The target was the DUF465 domain-containing protein from Hyphomicrobium.

Target sequence: MDNLPDVWQDSYICNLFWRQMMAITAHLAELAEKHRALEERIDQVVARPGSDDIEIRRLKQEKLKLKDEMERLRRETRH

Starting antibody Fv, numbered sequentially along each chain: VH: QVQLQESGPGLVKPSETLSLTCTVSGFSMRYNEWHWVRQAPGKGLEWLGVITSSGTPNYNTPFTSRLTISVDTSKNQFSLKLSSVTAADTAVYYCARSGTSRIDHWGQGTLVTVSS VL: EIVLTQSPDFQSVTPKEKVTITCRASQSVEYELHWYQQKPDQSPKLLIKHVATLESGIPSRFSGSGSGTDFTLTINSLEAEDAATYYCQQAYDSPSTFGQGTKLEIK

The two are predicted to dock like this:
């Protein structure tokens, strides 16, 4: 926690903020693709006769976890 | 293979309860989501609500006080009850199915007229 | 609630022409945007899912594009059987909502 010059501190903090926003945005894109792929998988599984109850519950739970994480990250990018 | 068929009275008096049943074949009632959507004559589609795979209904906000969606898995049916109807509730009512979000199967629709 | 606004409301078109219909969301719906076709006196039919993926059995003259808030349905070389009303739907947030519809008629 060093006392940097005002100009240097502003530039340094701005660069750190920008890199963090880029990383979060890339991670959101990954999660969104996983969420889309999971929706397609669930749609396939539930359309079949004799659906596997355990697999369907697991997949739907995983979808909810992905959505929760995406919402959390979206709140972080609003800064 | 998958079929959804709406049934119920085509004429309902104002202030009474509109009651419809959708009979489902080709899908398990569990793990799918069952929707009601309506369309007033000459108007667009209006989503009414869904009963989810957990058995919990979720209603469009304007209908929360008047709408009940329920499921009877022993009969492969889900139902709609809309209380205190007026002429504004005259519409074609569709039952529909989704796995997650998109509606990929629709019933043929049934016209319900609210009139004295 | 997320409002979907389609444009145009109505379009009279000549066969073989390219037709473009837009759907704009009041906030991001990411890729949870679907298109339906409804011919007169028929139920809606799923046409395009997740913005750009054609449902099985849908002719390749139909395509979708867009992301976030701005989406487009395109019909390359319109056929007479494409005379219908087209709806976009968001399934991103509850309640699910539809656009007001775009009616296509043949000249």
């Amino acid at each position: 926690m060093d006392n940097l010059p005002d100009v240097w501190q502003d530039s340094y903090i701005c660069n750190l903020f920008w890199r963090q926003m880029m990383a979060i945005t890339a991670h959101l894109a990954e999660l969104a693709e996983k969420h889309r792929a999971l929706e397609e998988r669930i749609d396939q599984v539930v359309a079949r006769p004799g659906s596997d109850d355990i697999e369907i519950r697991r997949l739907k739970q995983e979808k909810l976890k992905l959505k929760d994480e995406m919402e959390r990250l979206r709140r972080e990018t609003r800064h | 293979q998958v079929q959804l068929q709406e049934s119920g009275p085509g004429l309902v008096k104002p202030s009474e309860t509109l009651s419809l049943t959708c009979t489902v074949s080709g899908f398990s009632m569990r793990y799918n989501e069952w929707h009601w959507v309506r369309q007033a004559p000459g108007k667009g589609l209006e989503w009414l609500g869904v009963i989810t795979s957990s058995g919990t209904p979720n209603y469009n906000t304007p209908f929360t006080s008047r709408l009940t969606i329920s499921v009877d898995t022993s009969k492969n049916q889900f139902s709609l009850k809309l209380s205190s109807v007026t002429a504004a509730d005259t519409a074609v009512y569709y039952c529909a199915r989704s796995g997650t979000s998109r509606i990929d199967h629709w019933g043929q629709g049934t016209l319900v007229t609210v009139s004295s | 609630e997320i409002v979907l606004t389609q444009s145009p409301d109505f379009q009279s078109v000549t066969p073989k022409e390219k037709v473009t219909i837009t759907c704009r969301a009041s906030q991001s719906v990411e890729y949870e945007l679907h298109w339906y076709q409804q011919k007169p006196d028929q139920s809606p039919k799923l046409l395009i899912k997740h913005v750009a993926t054609l449902e099985s059995g849908i002719p390749s003259r139909f395509s979708g594009s867009g992301s976030g808030t701005d989406f487009t349905l395109t019909i390359n070389s319109l056929e007479a059987e494409d005379a219908a009303t087209y709806y976009c739907q968001q399934a991103y947030d509850s309640p699910s909502t539809f656009g007001q519809g775009t009616k296509l008629e043949i000249k």

All structures and binding effects described here were computed, and none was measured.

## Mutant 1

The first mutant had tryptophan in place of light-chain His50, in CDR-L2. The starting antibody could not be placed reliably on the target, so His50 had no assignable contacts. The mutant came out behind in the prediction and was dropped. Its placement was also uncertain, leaving the result unexplained.

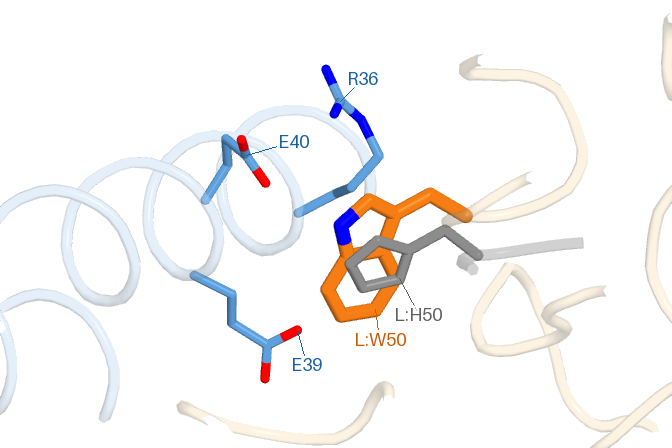
Tryptophan (orange) in place of light-chain His50 (gray), with target Arg36, Glu39 and Glu40 (blue). Each close-up shows one of several predicted models, with close polar atoms joined by dashes; the text goes by what most predictions agree on, which may be fewer bonds.

## Mutant 2

The starting heavy chain received lysine in place of Arg30 and glycine in place of Tyr31 in CDR-H1, plus tyrosine in place of Arg97 in CDR-H3. Predicted binding was weaker, again without a dependable pose to interpret. The starting antibody remained the current lead.

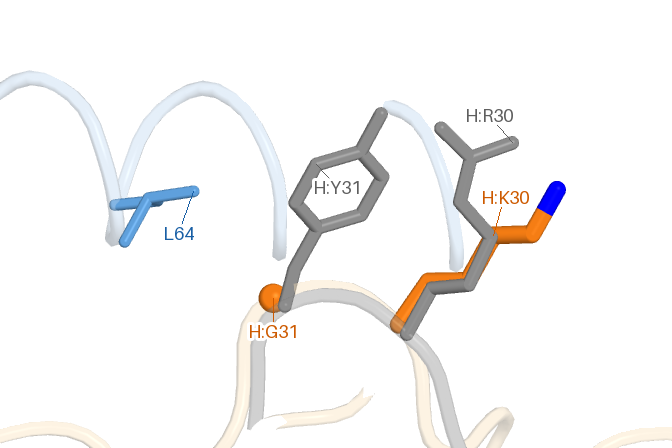
Heavy-chain Gly31 and Lys30 with target Leu64, the old binder overlaid on the new pose.

## Mutant 3

This mutant combined alanine in place of heavy-chain Tyr31, alanine in place of heavy-chain Gly99 (CDR-H3) and tryptophan in place of light-chain Tyr92 (CDR-L3). It was far superior by the score and became the current lead.

A defined pose emerged. Heavy-chain Ala31 lay against target Ile56 and heavy-chain Ala99 against target Val46, and both backbones hydrogen-bonded to target Lys60. Light-chain Trp92 covered target His35, Lys67 and Met70, with a backbone hydrogen bond to that lysine. Small side chains may have let the heavy-chain loops approach the helical surface while the indole supplied a broad contact, but no mutation could be credited individually.

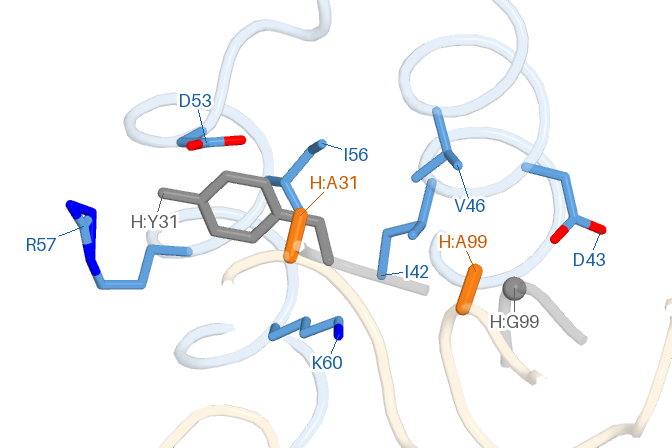
Alanines in place of heavy-chain Tyr31 and Gly99, with target residues including Val46, Ile56 and Lys60.

## Mutant 4

Histidine was put in place of heavy-chain Arg102, a CDR-H3 residue salt-bridged to target Asp43. The mutant finished level with the current lead in the prediction and was not kept. Histidine only grazed the aspartate, but new hydrogen bonds joined heavy-chain Thr100 to target Asp43 and light-chain Tyr31 to target His35, possibly offsetting the lost bridge.

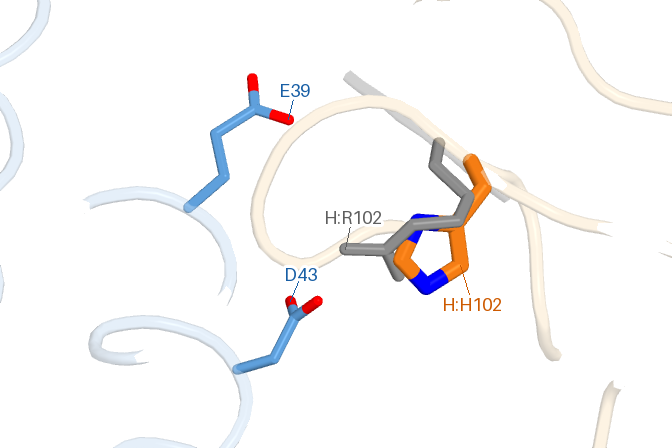
Histidine in place of heavy-chain Arg102, with target Glu39 and Asp43.

## Mutant 5

Here histidine stood in place of heavy-chain Arg30, which had formed a salt bridge with target Asp53 while lying near the like-charged target Arg57. Predicted binding was essentially unchanged, and the current lead stayed. Histidine rested against target Asp53, so an attraction and a repulsion may have been removed together.

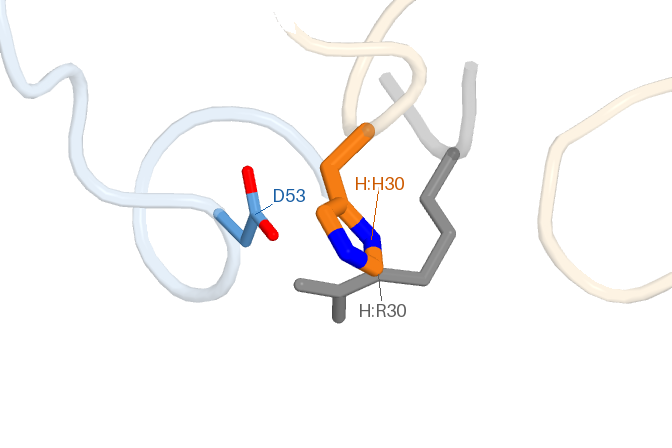
Histidine in place of heavy-chain Arg30, with target Asp53.

## Mutant 6

The mutations were lysine in place of heavy-chain Arg30, proline in place of heavy-chain Arg102 and arginine in place of light-chain Glu32 (CDR-L1). The original arginines had paired with target Asp53 and Asp43, and the glutamate had sat near target Glu39. The mutant was inferior by the score and was discarded.

The pose changed: neither new heavy-chain residue held a contact, while light-chain Arg32 met target Asn15 and hydrogen-bonded to the backbone of target Asp10. Any local benefit of reversing the charge therefore could not be judged.

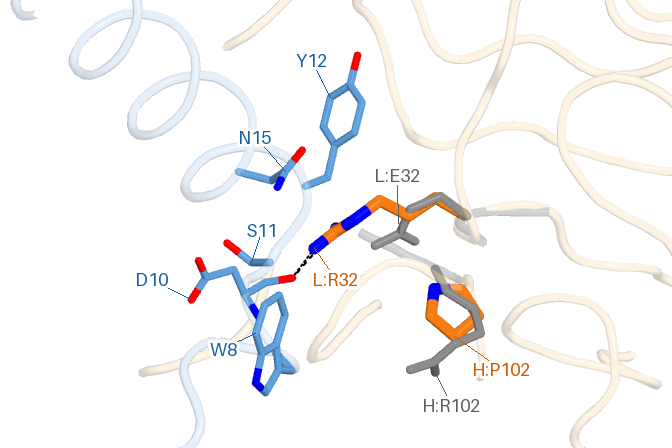
Light-chain Arg32 and heavy-chain Pro102 with target residues including Asp10 and Asn15, the old binder overlaid on the new pose.

## Mutant 7

Leucine was introduced in place of heavy-chain Asn32, a CDR-H1 residue in marginal contact with target Val46 and Lys60. This mutant came out ahead in the prediction and became the current lead.

Leucine packed against target Val46, taking over from heavy-chain Ala99, and probably suited that nonpolar side chain better than an amide had. Hydrogen bonds also appeared between the heavy-chain Ala31 backbone and target Asp53, and between light-chain Tyr31 and target His35.

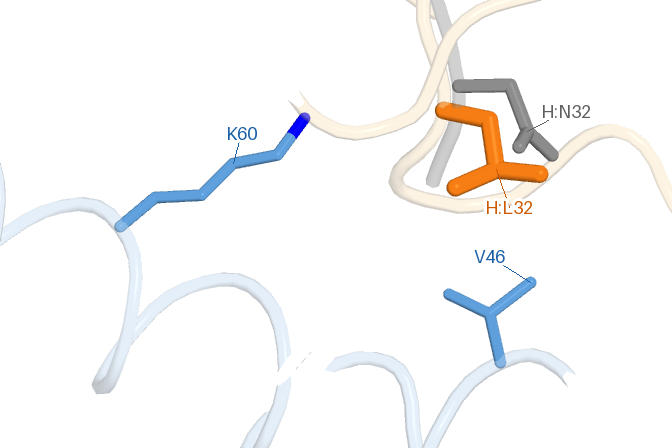
Leucine in place of heavy-chain Asn32, with target Val46 and Lys60.

## Mutant 8

The heavy chain took tyrosine in place of Glu33, tyrosine in place of Ala99 and lysine in place of Thr100. The glutamate and the alanine backbone had both held target Lys60, and the threonine had touched target Glu39 and Ile42. Predicted binding was far weaker, and the mutations were dropped. No reliable pose remained, plausibly because a salt bridge was removed while larger side chains crowded CDR-H3.

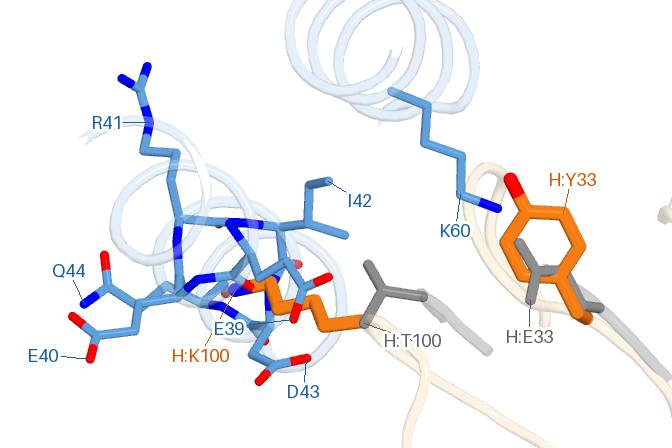
Heavy-chain Lys100 and Tyr33 overlaid on the earlier pose, with target residues including Glu39, Ile42 and Lys60.

## Mutant 9

This mutant carried phenylalanine in place of heavy-chain Trp34, tyrosine in place of light-chain Glu30 and arginine in place of light-chain His50. The tryptophan had made no lasting contact, the glutamate had touched target Met70 and paired with target Arg74, and the histidine had hydrogen-bonded to target Glu39. Predicted binding was stronger, and all three mutations entered the current lead.

Light-chain Arg50 formed salt bridges with target Glu39 and Asp43 and lay against target Glu40. Further bridges linked light-chain framework Lys49 to target Asp43 and heavy-chain Arg30 to target Asp53, although a few contacts elsewhere lapsed. Light-chain Tyr30 retained only the methionine contact, and heavy-chain Phe34 made none. Positive charge facing the acidic patch was a likely contributor, though it was not tested alone.

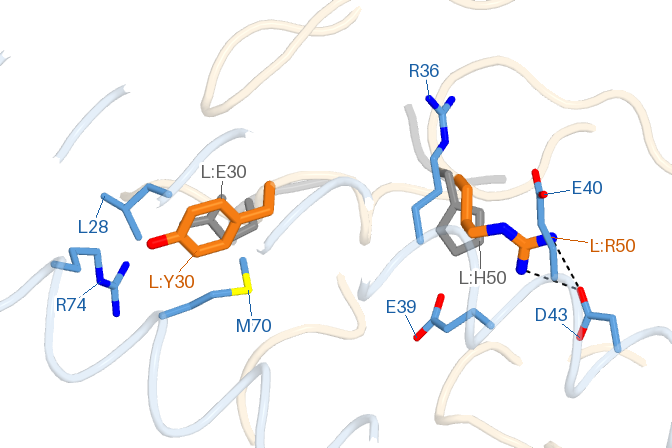
Light-chain Arg50 and Tyr30, with target residues including Glu39, Asp43, Met70 and Arg74.

## Mutant 10

Isoleucine in place of heavy-chain Arg102 accompanied asparagine in place of light-chain Trp92 and tyrosine in place of light-chain Asp93. The arginine had bridged to target Asp43, the tryptophan had spanned target His35, Lys67, Met70 and Glu71, and the aspartate had brushed target Lys67. The mutant fell far behind in the prediction and was set aside.

Light-chain Asn92 made only a hydrogen bond to target Lys67, and the other new residues found no stable partner. Since mutant 4 had tolerated losing the arginine, lost indole packing seemed the likelier cause.

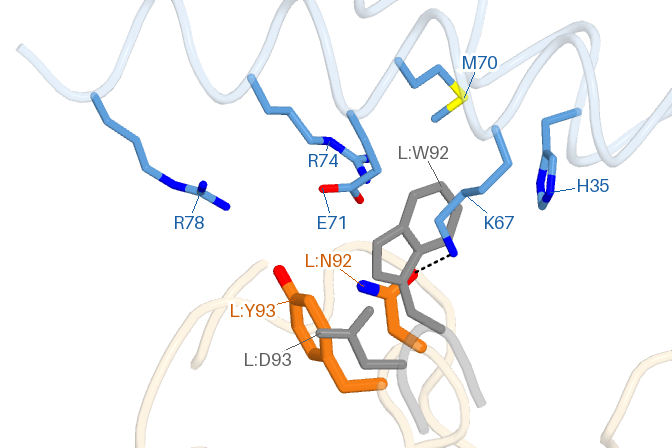
Light-chain Asn92 and Tyr93, with target residues including His35, Lys67, Met70 and Glu71.

## Mutant 11

The heavy chain received tyrosine in place of Arg30, tyrosine in place of Thr100 and asparagine in place of Arg102. The arginines had paired with target Asp53 and Asp43, and the threonine had lain against target Glu39 and Ile42. By the score, the mutant was inferior, and the current lead stood.

Heavy-chain Tyr30 and Tyr100 hydrogen-bonded to target Arg57 and Asp43, respectively. These gains apparently did not make up for losing both salt bridges and the packing of heavy-chain Leu32 against target Val46.

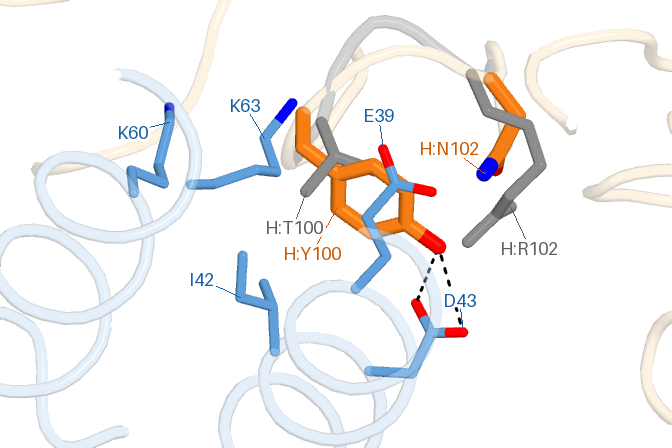
Heavy-chain Tyr100 and Asn102, with target residues including Glu39, Ile42 and Asp43.

## Mutant 12

Threonine in place of heavy-chain Arg30 was combined with glutamine in place of heavy-chain Ala31 and tryptophan in place of light-chain Ser28. The arginine had bridged to target Asp53, the alanine had contacted target Asp53, Ile56, Arg57 and Lys60, and the serine backbone had bonded to target Arg74. The mutant was comparable by the score and was not adopted.

Glutamine preserved the alanine's contacts, so that position did not strictly need a small residue. Added tryptophan packing against target Arg74 may have balanced the lost salt bridge.

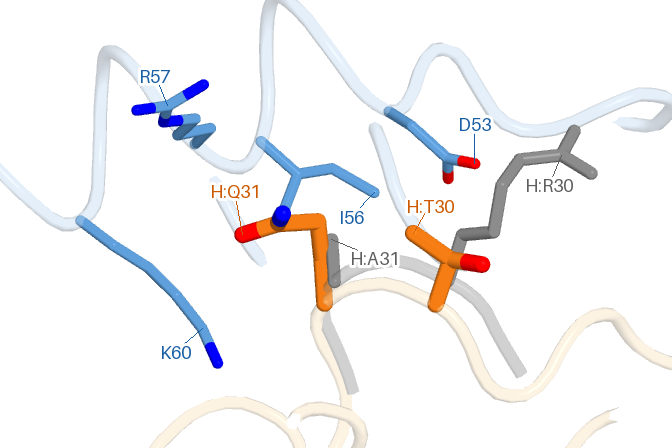
Heavy-chain Gln31 and Thr30, with target Asp53, Ile56, Arg57 and Lys60.

## Mutant 13

This mutant had glutamine in place of heavy-chain Ala99, glutamate in place of light-chain Gln27 and aspartate in place of light-chain Trp92. The old residues had, respectively, bonded to target Lys60, skimmed target Arg74 and covered the patch around target Met70. Predicted binding was much weaker, and none was retained.

Light-chain Asp92 formed salt bridges with target Lys67 and Arg74, as did light-chain Glu27 with target Arg78. However, heavy-chain Gln99 lacked the backbone bond and heavy-chain Ala31 lost its packing. Charge pairs appeared to be a poor substitute for close fit.

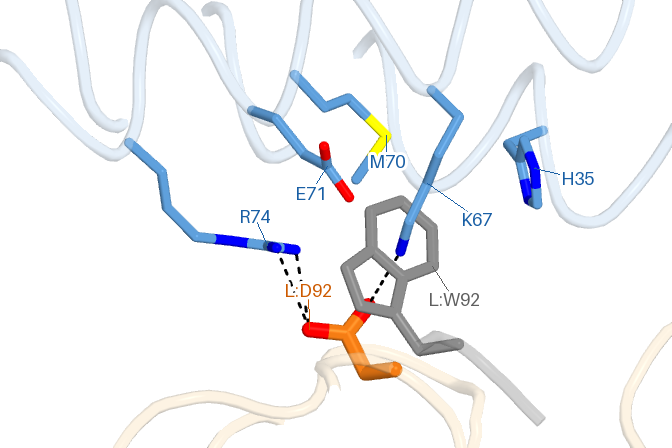
Aspartate in place of light-chain Trp92, with target His35, Lys67, Met70, Glu71 and Arg74.

## Mutant 14

The mutations were tryptophan in place of heavy-chain Ala31, leucine in place of light-chain Arg50 and histidine in place of light-chain Trp92. The old residues had engaged the target around Ile56, Glu39 and Met70, respectively. The mutant proved far inferior by the score and was discarded.

Heavy-chain Trp31 still packed against the target, but heavy-chain Glu33 lost its bridge to target Lys60. Leucine could not pair with the acidic patch, and histidine made hydrogen bonds without the indole's packing. Any of these losses could have outweighed the salt bridges gained elsewhere.

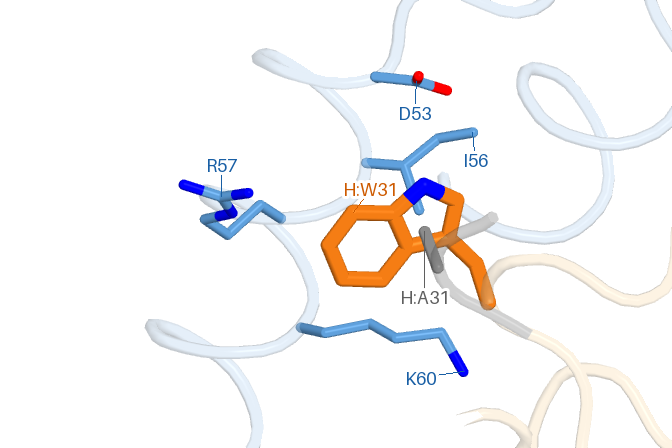
Tryptophan in place of heavy-chain Ala31, with target Asp53, Ile56, Arg57 and Lys60.

## Mutant 15

Lysine was tested in place of heavy-chain Arg102, a partner of target Asp43. Predicted binding stayed about the same, and the current lead was kept. Lysine preserved the salt bridge, suggesting that either cation would serve, although light-chain Lys49 lost its bridge to the same aspartate.

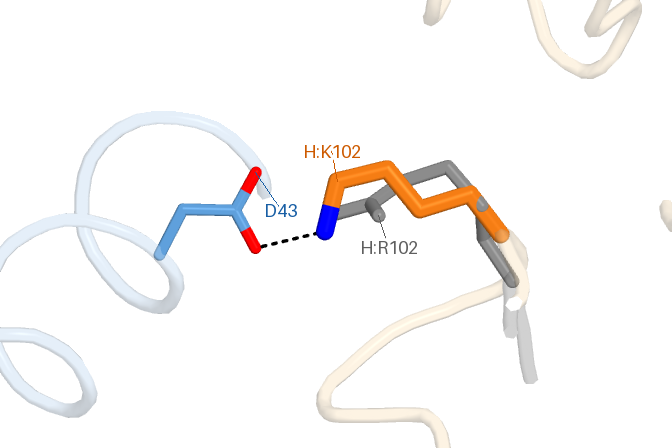
Lysine in place of heavy-chain Arg102, with target Asp43.

## Final design and target preferences

Mutant 9 was the best overall, with a confidently modelled interface and far stronger predicted binding than the starting antibody. It had accumulated heavy-chain Ala31, Leu32, Phe34 and Ala99, and light-chain Tyr30, Arg50 and Trp92.

Final sequence: VH: QVQLQESGPGLVKPSETLSLTCTVSGFSMRALEFHWVRQAPGKGLEWLGVITSSGTPNYNTPFTSRLTISVDTSKNQFSLKLSSVTAADTAVYYCARSATSRIDHWGQGTLVTVSS VL: EIVLTQSPDFQSVTPKEKVTITCRASQSVYYELHWYQQKPDQSPKLLIKRVATLESGIPSRFSGSGSGTDFTLTINSLEAEDAATYYCQQAWDSPSTFGQGTKLEIK

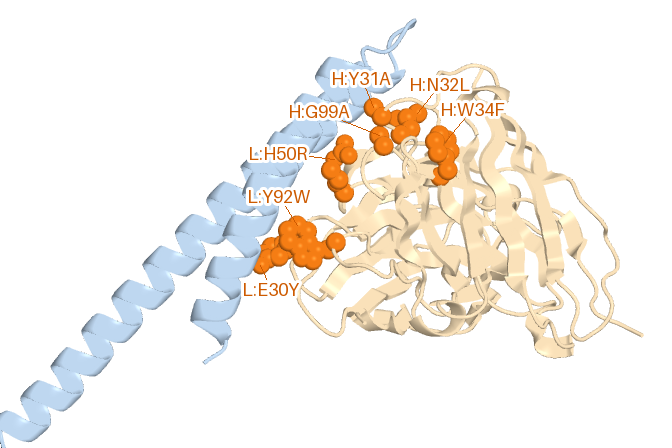
The final complex, with the target pale blue, the binder pale orange and the side chains changed from the start as orange spheres.

On the light chain, the predictions favored a large aromatic residue at position 92, against target His35, Lys67, Met70 and Glu71, and a cation at position 50, facing target Glu39 and Asp43. Both preferences were inferred from combined mutations. On the heavy chain, they favored nonpolar leucine at position 32 against target Val46, the only gain isolated by a single mutation. The best designs also held target Lys60 with acidic heavy-chain Glu33 and the backbones of heavy-chain residues 31 and 99.

Heavy-chain positions 30 and 102 each tolerated some substitution, although both mutants that changed them together fell behind. The predictions most disfavored combinations that replaced light-chain Trp92 with a smaller polar residue, enlarged heavy-chain Ala99 or disrupted the bonds to target Lys60, even when new salt bridges formed elsewhere.